An aspartate in a loop of dTDP-4-dehydrorhamnose 3,5-epimerase from Methanothermobacter meets four residues of the starting nanobody, more than any other residue of this target does. The site also offers other acidic loop residues, a hydrophobic patch and an arginine on a strand.

Target sequence: MIKGWNLHSKQEDRLICVVGMVKLALYDYREDSPTYQVLNEIFMGEKCPCVVYIPPGIFHGTKNIGNKISVVIGMPSLLYDPENVDERRVNPLDNDIIPYNWNCRME

Starting nanobody (VHH) sequence: QVQLVESGGGLVQPRGSLRLSCAASGFDLFFYRMSWYRQAPGKEREMVSTIRHLSDKTNYSDSVKGRFTISRDNAKNTVYLHMNSLKPEDTAVYYCNAKSRYRSPWGQGTQVTVSS

Structure prediction before any mutation:
Amino acid sequence: MIKGWNLHSKQEDRLICVVGMVKLALYDYREDSPTYQVLNEIFMGEKCPCVVYIPPGIFHGTKNIGNKISVVIGMPSLLYDPENVDERRVNPLDNDIIPYNWNCRME
Amino acid sequence: QVQLVESGGGLVQPRGSLRLSCAASGFDLFFYRMSWYRQAPGKEREMVSTIRHLSDKTNYSDSVKGRFTISRDNAKNTVYLHMNSLKPEDTAVYYCNAKSRYRSPWGQGTQVTVSS
Repeated sequence: MIKGWNLHSKQEDRLICVVGMVKLALYDYREDSPTYQVLNEIFMGEKCPCVVYIPPGIFHGTKNIGNKISVVIGMPSLLYDPENVDERRVNPLDNDIIPYNWNCRME
Repeated sequence: QVQLVESGGGLVQPRGSLRLSCAASGFDLFFYRMSWYRQAPGKEREMVSTIRHLSDKTNYSDSVKGRFTISRDNAKNTVYLHMNSLKPEDTAVYYCNAKSRYRSPWGQGTQVTVSS
């Protein structure tokens, strides 16, 4: 299962995978960043726990890479405001922004 | 289906004002650098104004700076060009453009005519 791509324009987020194992993909969409349009992958789960800090302007998504359900917890830096929703999404399987194939096998 | 539709063009007197709209469908224009271009008869298409993705940072050609304002309404998925102090030399077909990694969709244009 693939969740994302998500992006926040104002808030920072922190992600941790507390059950199972996921691949976290990050794509820097900050035009003034020295790593603009750079893709990163981070593997995280209960056997390799880490908290990943995601600044505003970075696309992020997760794919379950284990054989069981995965649980990812997000800890955003701003209070939710339903009149000013800061989360935006791009289709992870069909978009013209992020050059990433979620279904690519590592073998 | 990805589409950009311009509207709001027309005939206007010198020193008049118009607001052009560019409605996007099939994608979220917030993720794209949105631009207005214009093309007068017999001339090359030229940049008028841009607004960066993920921000309100804008840029203008020297010929329109101080007179035109680009803005974006994310709730309506629409970008605007507010044109003030119009001159006969602003007469052109105005085009909206979205710039991304792979594609650069264009609208079909809207005519602006400033009477001499």

Every structure and binding outcome here is computed, and none is measured. Numbering runs sequentially along each chain, without an antibody scheme, and makes that target aspartate Asp96. All edits are to the binder.

## Trial 1: Phe31Asn

Problem: Would the Phe31Asn variant outcompete the starting design for the target?

Solution: No, it is predicted to lose. In CDR1, Phe31 rests against the target's Leu7, Phe59, Arg88, Val90 and Ile97, while its backbone hydrogen-bonds to target Tyr29. With asparagine, no reliable binding pose emerges. A small polar amide probably cannot cover this largely hydrophobic patch. Phe31 stays.

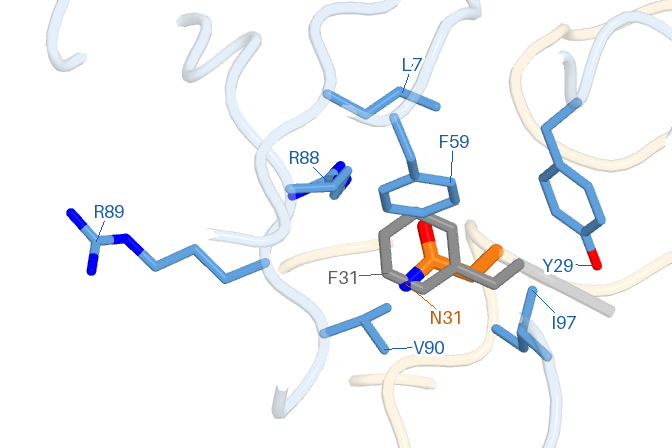
Phe31Asn, with the old side chain gray, the new one orange and target residues blue, including Leu7, Phe59, Arg88 and Ile97. In every panel, a dashed line is a polar contact in that particular model; the text counts only contacts that most of the models share.

## Trial 2: Tyr32Glu

Problem: Should Tyr32Glu go into the affinity-maturation round?

Solution: It is optional; predicted binding seems unaffected. Tyr32 of CDR1 hydrogen-bonds to target Asp96 and leans on both Asp96 and Ile97. Glutamate finds no lasting partner, and binder Ser100 loses its hydrogen bond to Asp96. Binder Leu54 gains contact with target Gly57, but the contacts do not clearly explain why the losses cost so little. The edit is not kept.

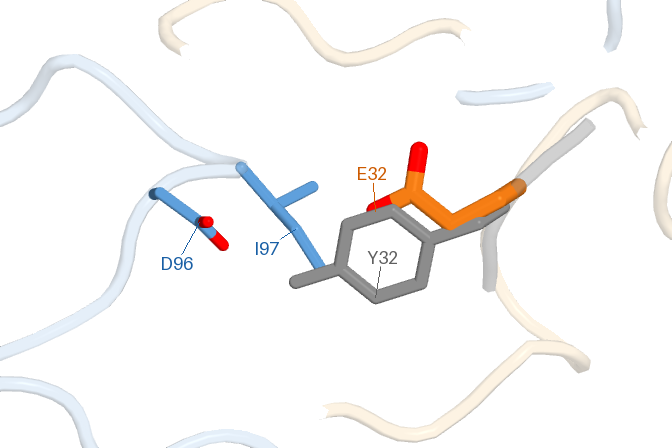
Tyr32Glu beside target Asp96 and Ile97.

## Trial 3: Phe30Asp/Lys57Arg

Problem: How does Phe30Asp/Lys57Arg alter the way the binder recognises the target?

Solution: Predicted recognition worsens. Phe30 of CDR1 lies against target Ser9 and Arg88, and Lys57 of CDR2 forms a salt bridge with target Asp32. The variant cannot be placed confidently. Since arginine preserves the positive charge, losing the ring is the likelier cause, though neither edit is tested alone. Both are dropped.

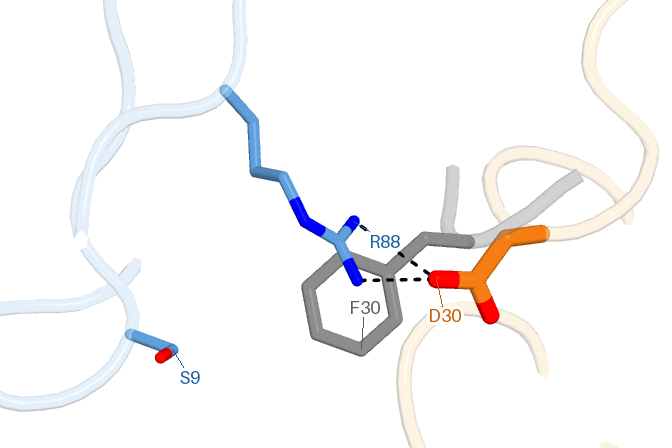
Phe30Asp beside target Ser9 and Arg88.

## Trial 4: Phe31Met

Problem: You are deciding whether to order Phe31Met. Does it bind better or worse than the starting design?

Solution: Better; modelled binding improves. Methionine keeps the backbone hydrogen bond to target Tyr29 and the contacts with Phe59, Arg88 and Ile97, but gives up Leu7 and Val90. Binder Ser100 now sits against target Asp96, while binder Arg103 loses its salt bridge there. A flexible hydrophobic chain may fit the patch more comfortably than a rigid ring. This becomes the best design so far.

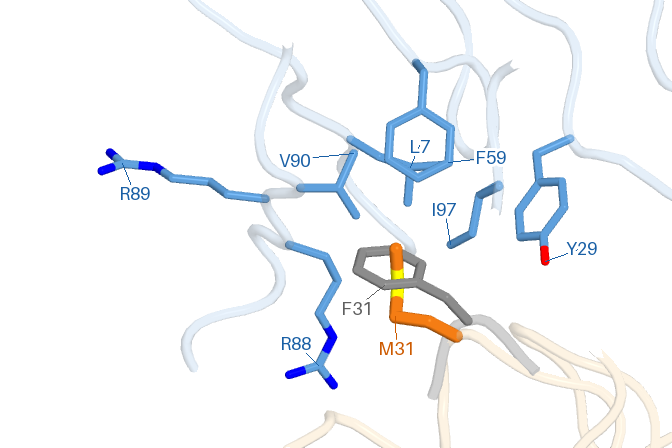
Phe31Met among target Leu7, Tyr29, Phe59, Arg88, Val90 and Ile97.

## Trial 5: Tyr102Phe

Problem: Would Tyr102Phe outcompete the best design so far?

Solution: Plausibly not; the predictions look evenly matched. Without its hydroxyl, this CDR3 ring still touches target Asp96 and also reaches Ile98 and Pro99. Binder Arg33 gains a salt bridge with target Glu31. The hydroxyl seems dispensable, yet the added contacts bring no clear advantage. Tyr102 stays.

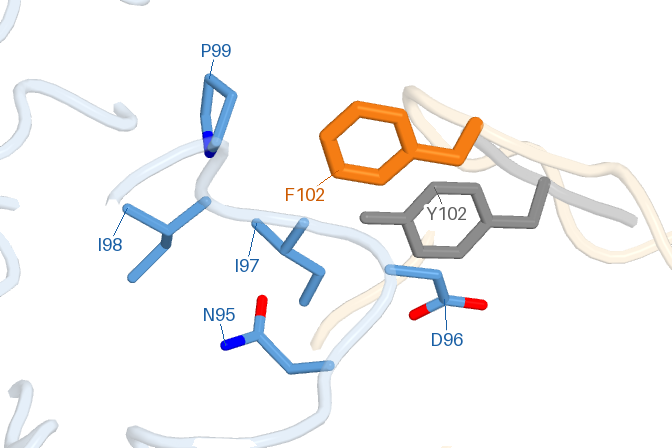
Tyr102Phe near target Asp96, Ile98 and Pro99.

## Trial 6: Phe30Leu/Arg52Pro

Problem: Does Phe30Leu/Arg52Pro belong in the affinity-maturation round?

Solution: No; it is predicted to undermine binding. Leucine retains target Arg88 but loses Ser9. In CDR2, Arg52 lies along target Glu31 and pairs with its charge, whereas proline only grazes it. Binder Arg33 picks up a bridge to Glu31, and binder Ser100 eases off target Asp96. Lost charge, proline's backbone constraint or the smaller side chain at position 30 could each contribute. Neither edit is kept.

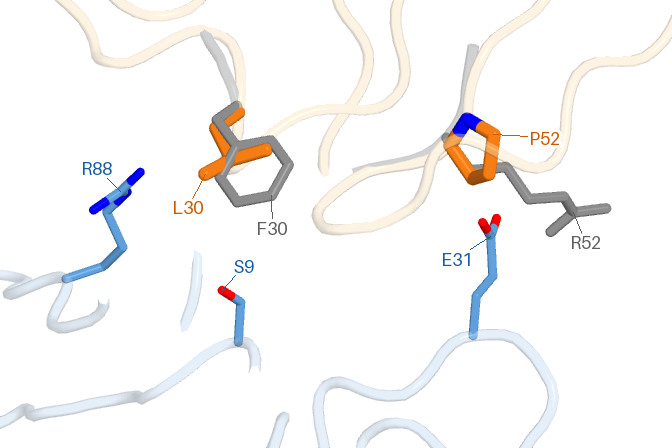
Phe30Leu/Arg52Pro with target Ser9, Glu31 and Arg88.

## Trial 7: Tyr32Asn/His53Gly

Problem: What does Tyr32Asn/His53Gly do to recognition of the target?

Solution: Computed recognition worsens greatly. His53 of CDR2 hydrogen-bonds to the backbone of target Tyr29 and nestles against Tyr29, Glu31 and Tyr36. With that side chain gone, along with the ring facing target Asp96 and Ile97, no dependable pose remains. The earlier tolerance of glutamate at position 32 casts suspicion on His53Gly, but asparagine may behave differently. Both edits are discarded.

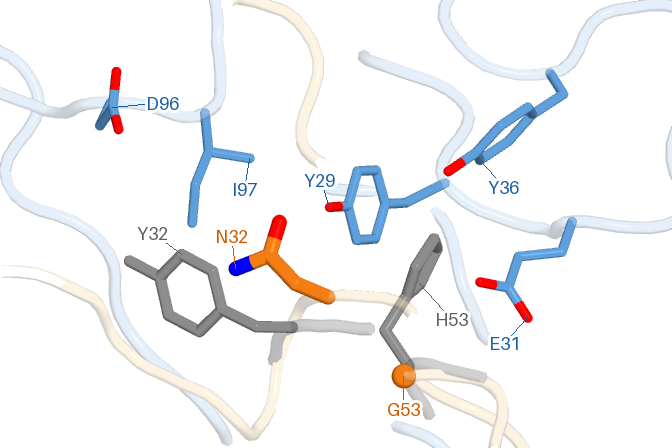
Tyr32Asn/His53Gly with target Tyr29, Glu31, Tyr36, Asp96 and Ile97.

## Trial 8: Phe30Tyr/Leu54Ile

Problem: Before ordering Phe30Tyr/Leu54Ile, should you expect better or worse binding than from the best design so far?

Solution: Worse; predicted binding drops. The tyrosine hydrogen-bonds to target Ser9 and stays against Arg88. In CDR2, isoleucine keeps leucine's contacts with target Leu7 and Tyr29 and adds Ser9, while binder Arg33 bridges to target Glu31. However, binder Met31 and Ser100 lose their packing against target Ile97 and Asp96, respectively. Local gains may come at the cost of how the whole binder sits. The pair is dropped.

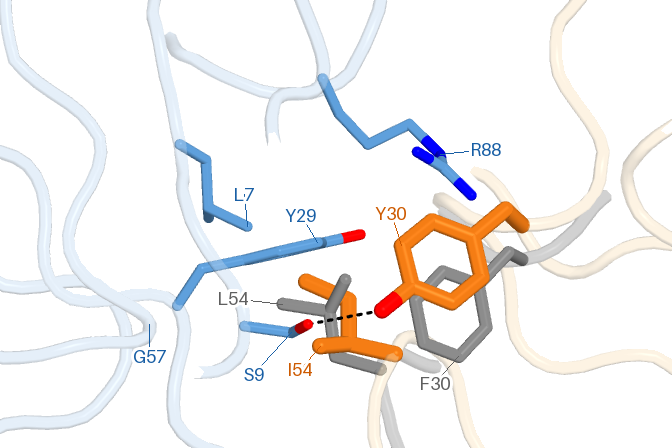
Phe30Tyr/Leu54Ile with target Leu7, Ser9, Tyr29 and Arg88.

## Trial 9: Ser100Gly

Problem: Would Ser100Gly outcompete the best design so far?

Solution: Yes, the prediction suggests it would. Serine in CDR3 presses on target Asp96, which glycine hardly reaches, but the backbones of binder Arg101 and Tyr102 now hydrogen-bond to that aspartate. Glycine may free the loop to turn its amides toward the carboxylate. Meanwhile, binder Tyr32 lets go of Asp96, and binder Met31 trades target Ile97 for Leu7. Gly100 is carried forward with Met31.

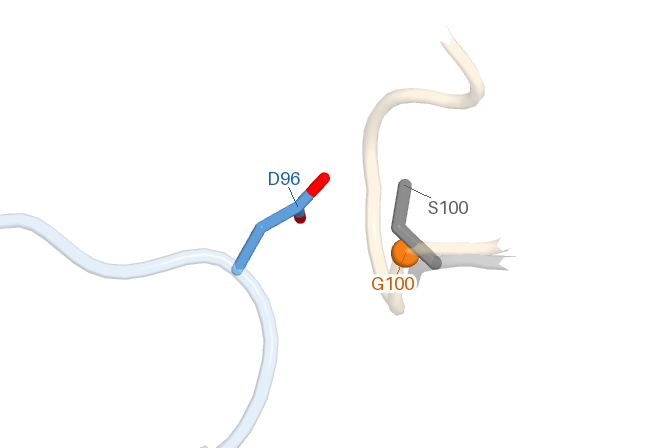
Ser100Gly beside target Asp96.

## Trial 10: Arg103Ser

Problem: Should Arg103Ser go into the affinity-maturation round?

Solution: It is optional; computed binding is about the same. Both residues use their CDR3 backbone to hydrogen-bond to target Asp96, which may explain the tolerance. Serine adds a side-chain hydrogen bond there, while binder Met31 loses packing against target Leu7 and Tyr29. Arg103 stays.

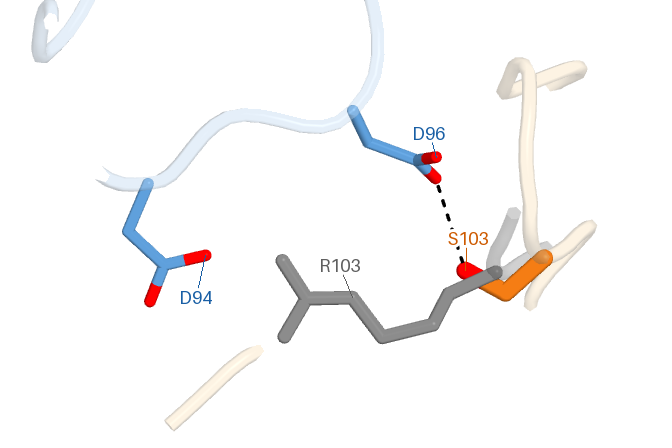
Arg103Ser near target Asp94 and Asp96.

## Trial 11: Arg52Asn/Arg101Tyr

Problem: How does Arg52Asn/Arg101Tyr alter recognition?

Solution: Recognition is predicted to worsen. Asparagine still touches and hydrogen-bonds to target Glu31, but loses arginine's salt bridges to Glu31 and Asp32. In CDR3, tyrosine keeps the backbone-to-backbone bond with target Asp96 and the packing against Ile97 and Pro99. It forfeits another bond to Asp96 and those to target Tyr27 and the Ile97 backbone. Either arginine's polar contacts could matter, and both arginines are retained.

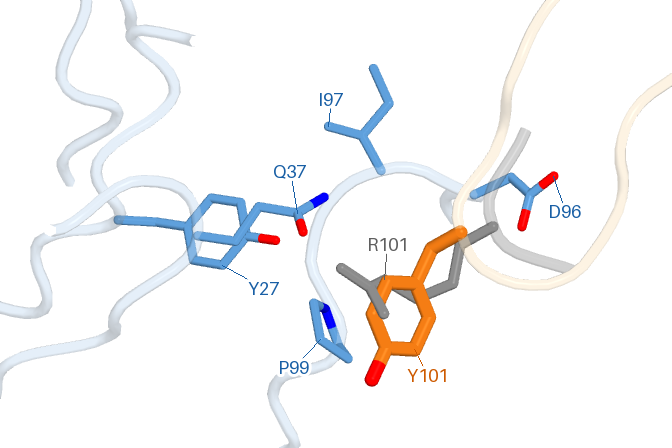
Arg101Tyr among target Tyr27, Asp96, Ile97 and Pro99.

## Trial 12: Tyr32Asp

Problem: You are considering an order for Tyr32Asp. Does it bind better or worse than the best design so far?

Solution: Far worse; predicted binding falls sharply. Binder Tyr32 by now touches only target Ile97, yet aspartate leaves no convincing pose. Repulsion from target Asp96 cannot be the whole explanation, since glutamate is tolerated in the starting design. The shorter side chain, or the changed setting of Met31 and Gly100, may make the difference. Tyr32 stays.

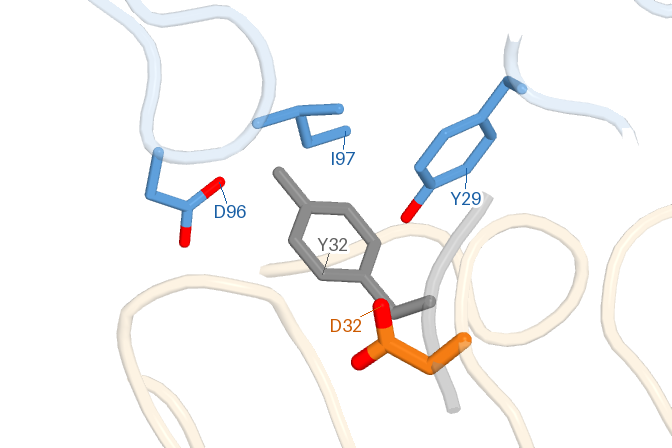
Tyr32Asp near target Tyr29, Asp96 and Ile97.

## Trial 13: Tyr32Leu/Arg101Ser

Problem: Would Tyr32Leu/Arg101Ser outcompete the best design so far?

Solution: No, it is expected to lose heavily. Leucine leaves target Ile97 and only brushes Tyr29. Serine scarcely meets target Asp96, giving up arginine's hydrogen bonds and its packing against Ile97 and Pro99. Binder Tyr102 and Arg103 also lose their backbone bonds to Asp96, suggesting that the edits together loosen CDR3's hold. Neither is kept.

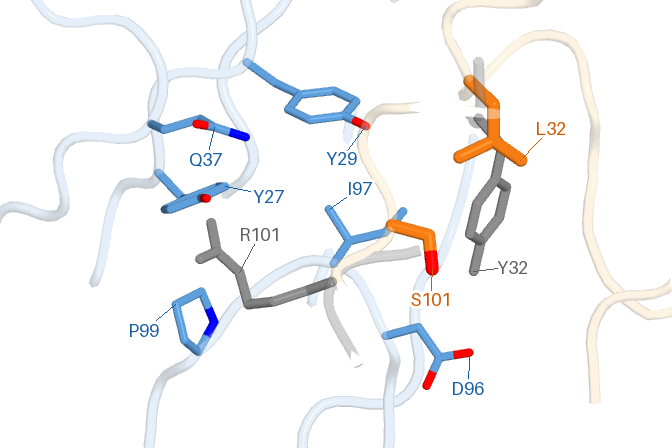
Tyr32Leu/Arg101Ser with target Tyr27, Tyr29, Asp96, Ile97 and Pro99.

## Trial 14: Asp28Thr/Met31Tyr

Problem: Should Asp28Thr/Met31Tyr enter affinity maturation?

Solution: No; it severely undermines modelled binding. Asp28 of CDR1 forms a salt bridge with target Arg88, and binder Met31 fits against target Leu7, Tyr29, Phe59 and Arg88. The variant has no trustworthy placement. Threonine removes the charge and tyrosine may crowd the patch, but their effects cannot be separated. Both are dropped.

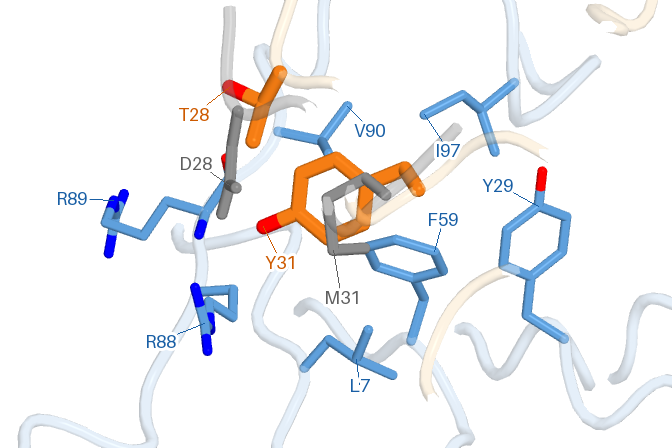
Asp28Thr/Met31Tyr with target Leu7, Tyr29, Phe59 and Arg88.

## Trial 15: Met31Leu/Tyr102Arg

Problem: How does Met31Leu/Tyr102Arg change recognition of the target?

Solution: Predicted recognition improves greatly. Leucine keeps the backbone bond to target Tyr29 and the packing against Phe59 and Arg88, exchanging packing with Leu7 and Tyr29 for Ile97. Arginine replaces tyrosine's packing and backbone bond at target Asp96 with a salt bridge. Binder Arg101 gains a bond to the backbone of target Asn95, although it and binder Arg103 each lose a backbone bond to Asp96. Compact hydrophobic packing and complementary charge may both help, but neither edit is isolated. Both are carried forward.

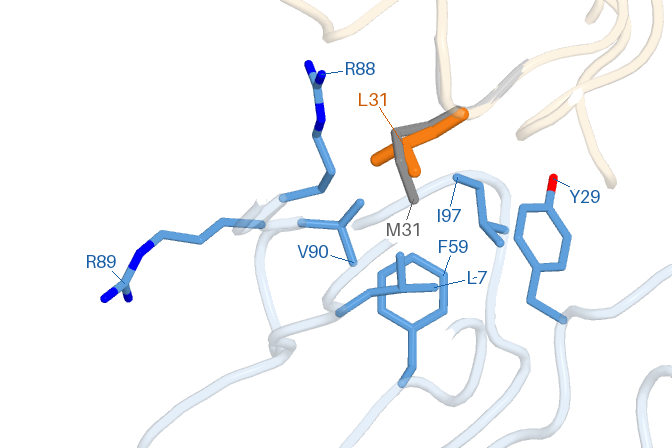
Met31Leu among target Leu7, Tyr29, Phe59, Arg88 and Ile97.

## Trial 16: Leu31Gln/Gly100Lys

Problem: If you order Leu31Gln/Gly100Lys, should it bind better or worse than the best design so far?

Solution: Far worse, according to the prediction. Glutamine keeps the backbone bond to target Tyr29, still touches Arg88 and Ile97, and adds a bond to the Arg89 backbone, but loses Phe59. Lysine lies against target Asp96 and forms a salt bridge where glycine makes little contact. Burying a polar amide or losing glycine's flexibility may outweigh these gains. Neither edit is kept.

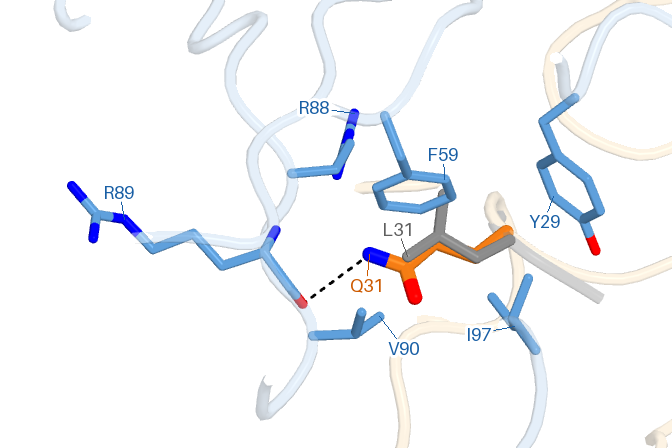
Leu31Gln among target Tyr29, Phe59, Arg88, Arg89 and Ile97.

## What the target asks of a binder

The best design overall is Phe31Leu/Ser100Gly/Tyr102Arg. It is predicted to bind far better than the start, and its interface is modelled with moderate confidence.

Final sequence: QVQLVESGGGLVQPRGSLRLSCAASGFDLFLYRMSWYRQAPGKEREMVSTIRHLSDKTNYSDSVKGRFTISRDNAKNTVYLHMNSLKPEDTAVYYCNAKGRRRSPWGQGTQVTVSS

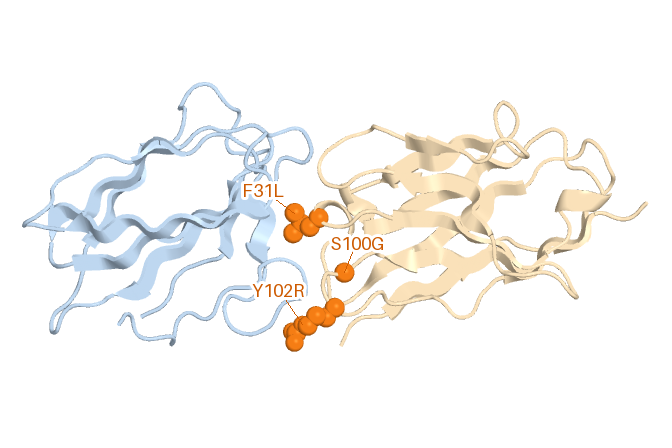
The final complex, with the target pale blue, the binder pale orange and side chains that differ from the start as orange spheres.

In CDR1, the predictions favor a nonaromatic hydrophobic side chain at position 31, leucine or methionine, against target Phe59, Arg88 and Ile97. They support keeping Asp28 and Phe30 beside target Arg88, and Tyr32 against target Ile97.

In CDR2, they favor positive Arg52 and Lys57 facing target Glu31 and Asp32, with His53 and Leu54 against target Tyr29. This evidence, like that for positions 28 and 30, comes from paired edits.

In CDR3, they favor glycine at 100 followed by arginines at 101 and 102, offering target Asp96 both backbone hydrogen bonding and positive charge. Position 103 also accepts serine.

The predictions argue against polar side chains at binder position 31, aspartate at 32, and edit pairs that remove Arg52, His53 or Arg101. They also caution against choosing an edit for a new hydrogen bond or salt bridge alone, without checking what packing is lost.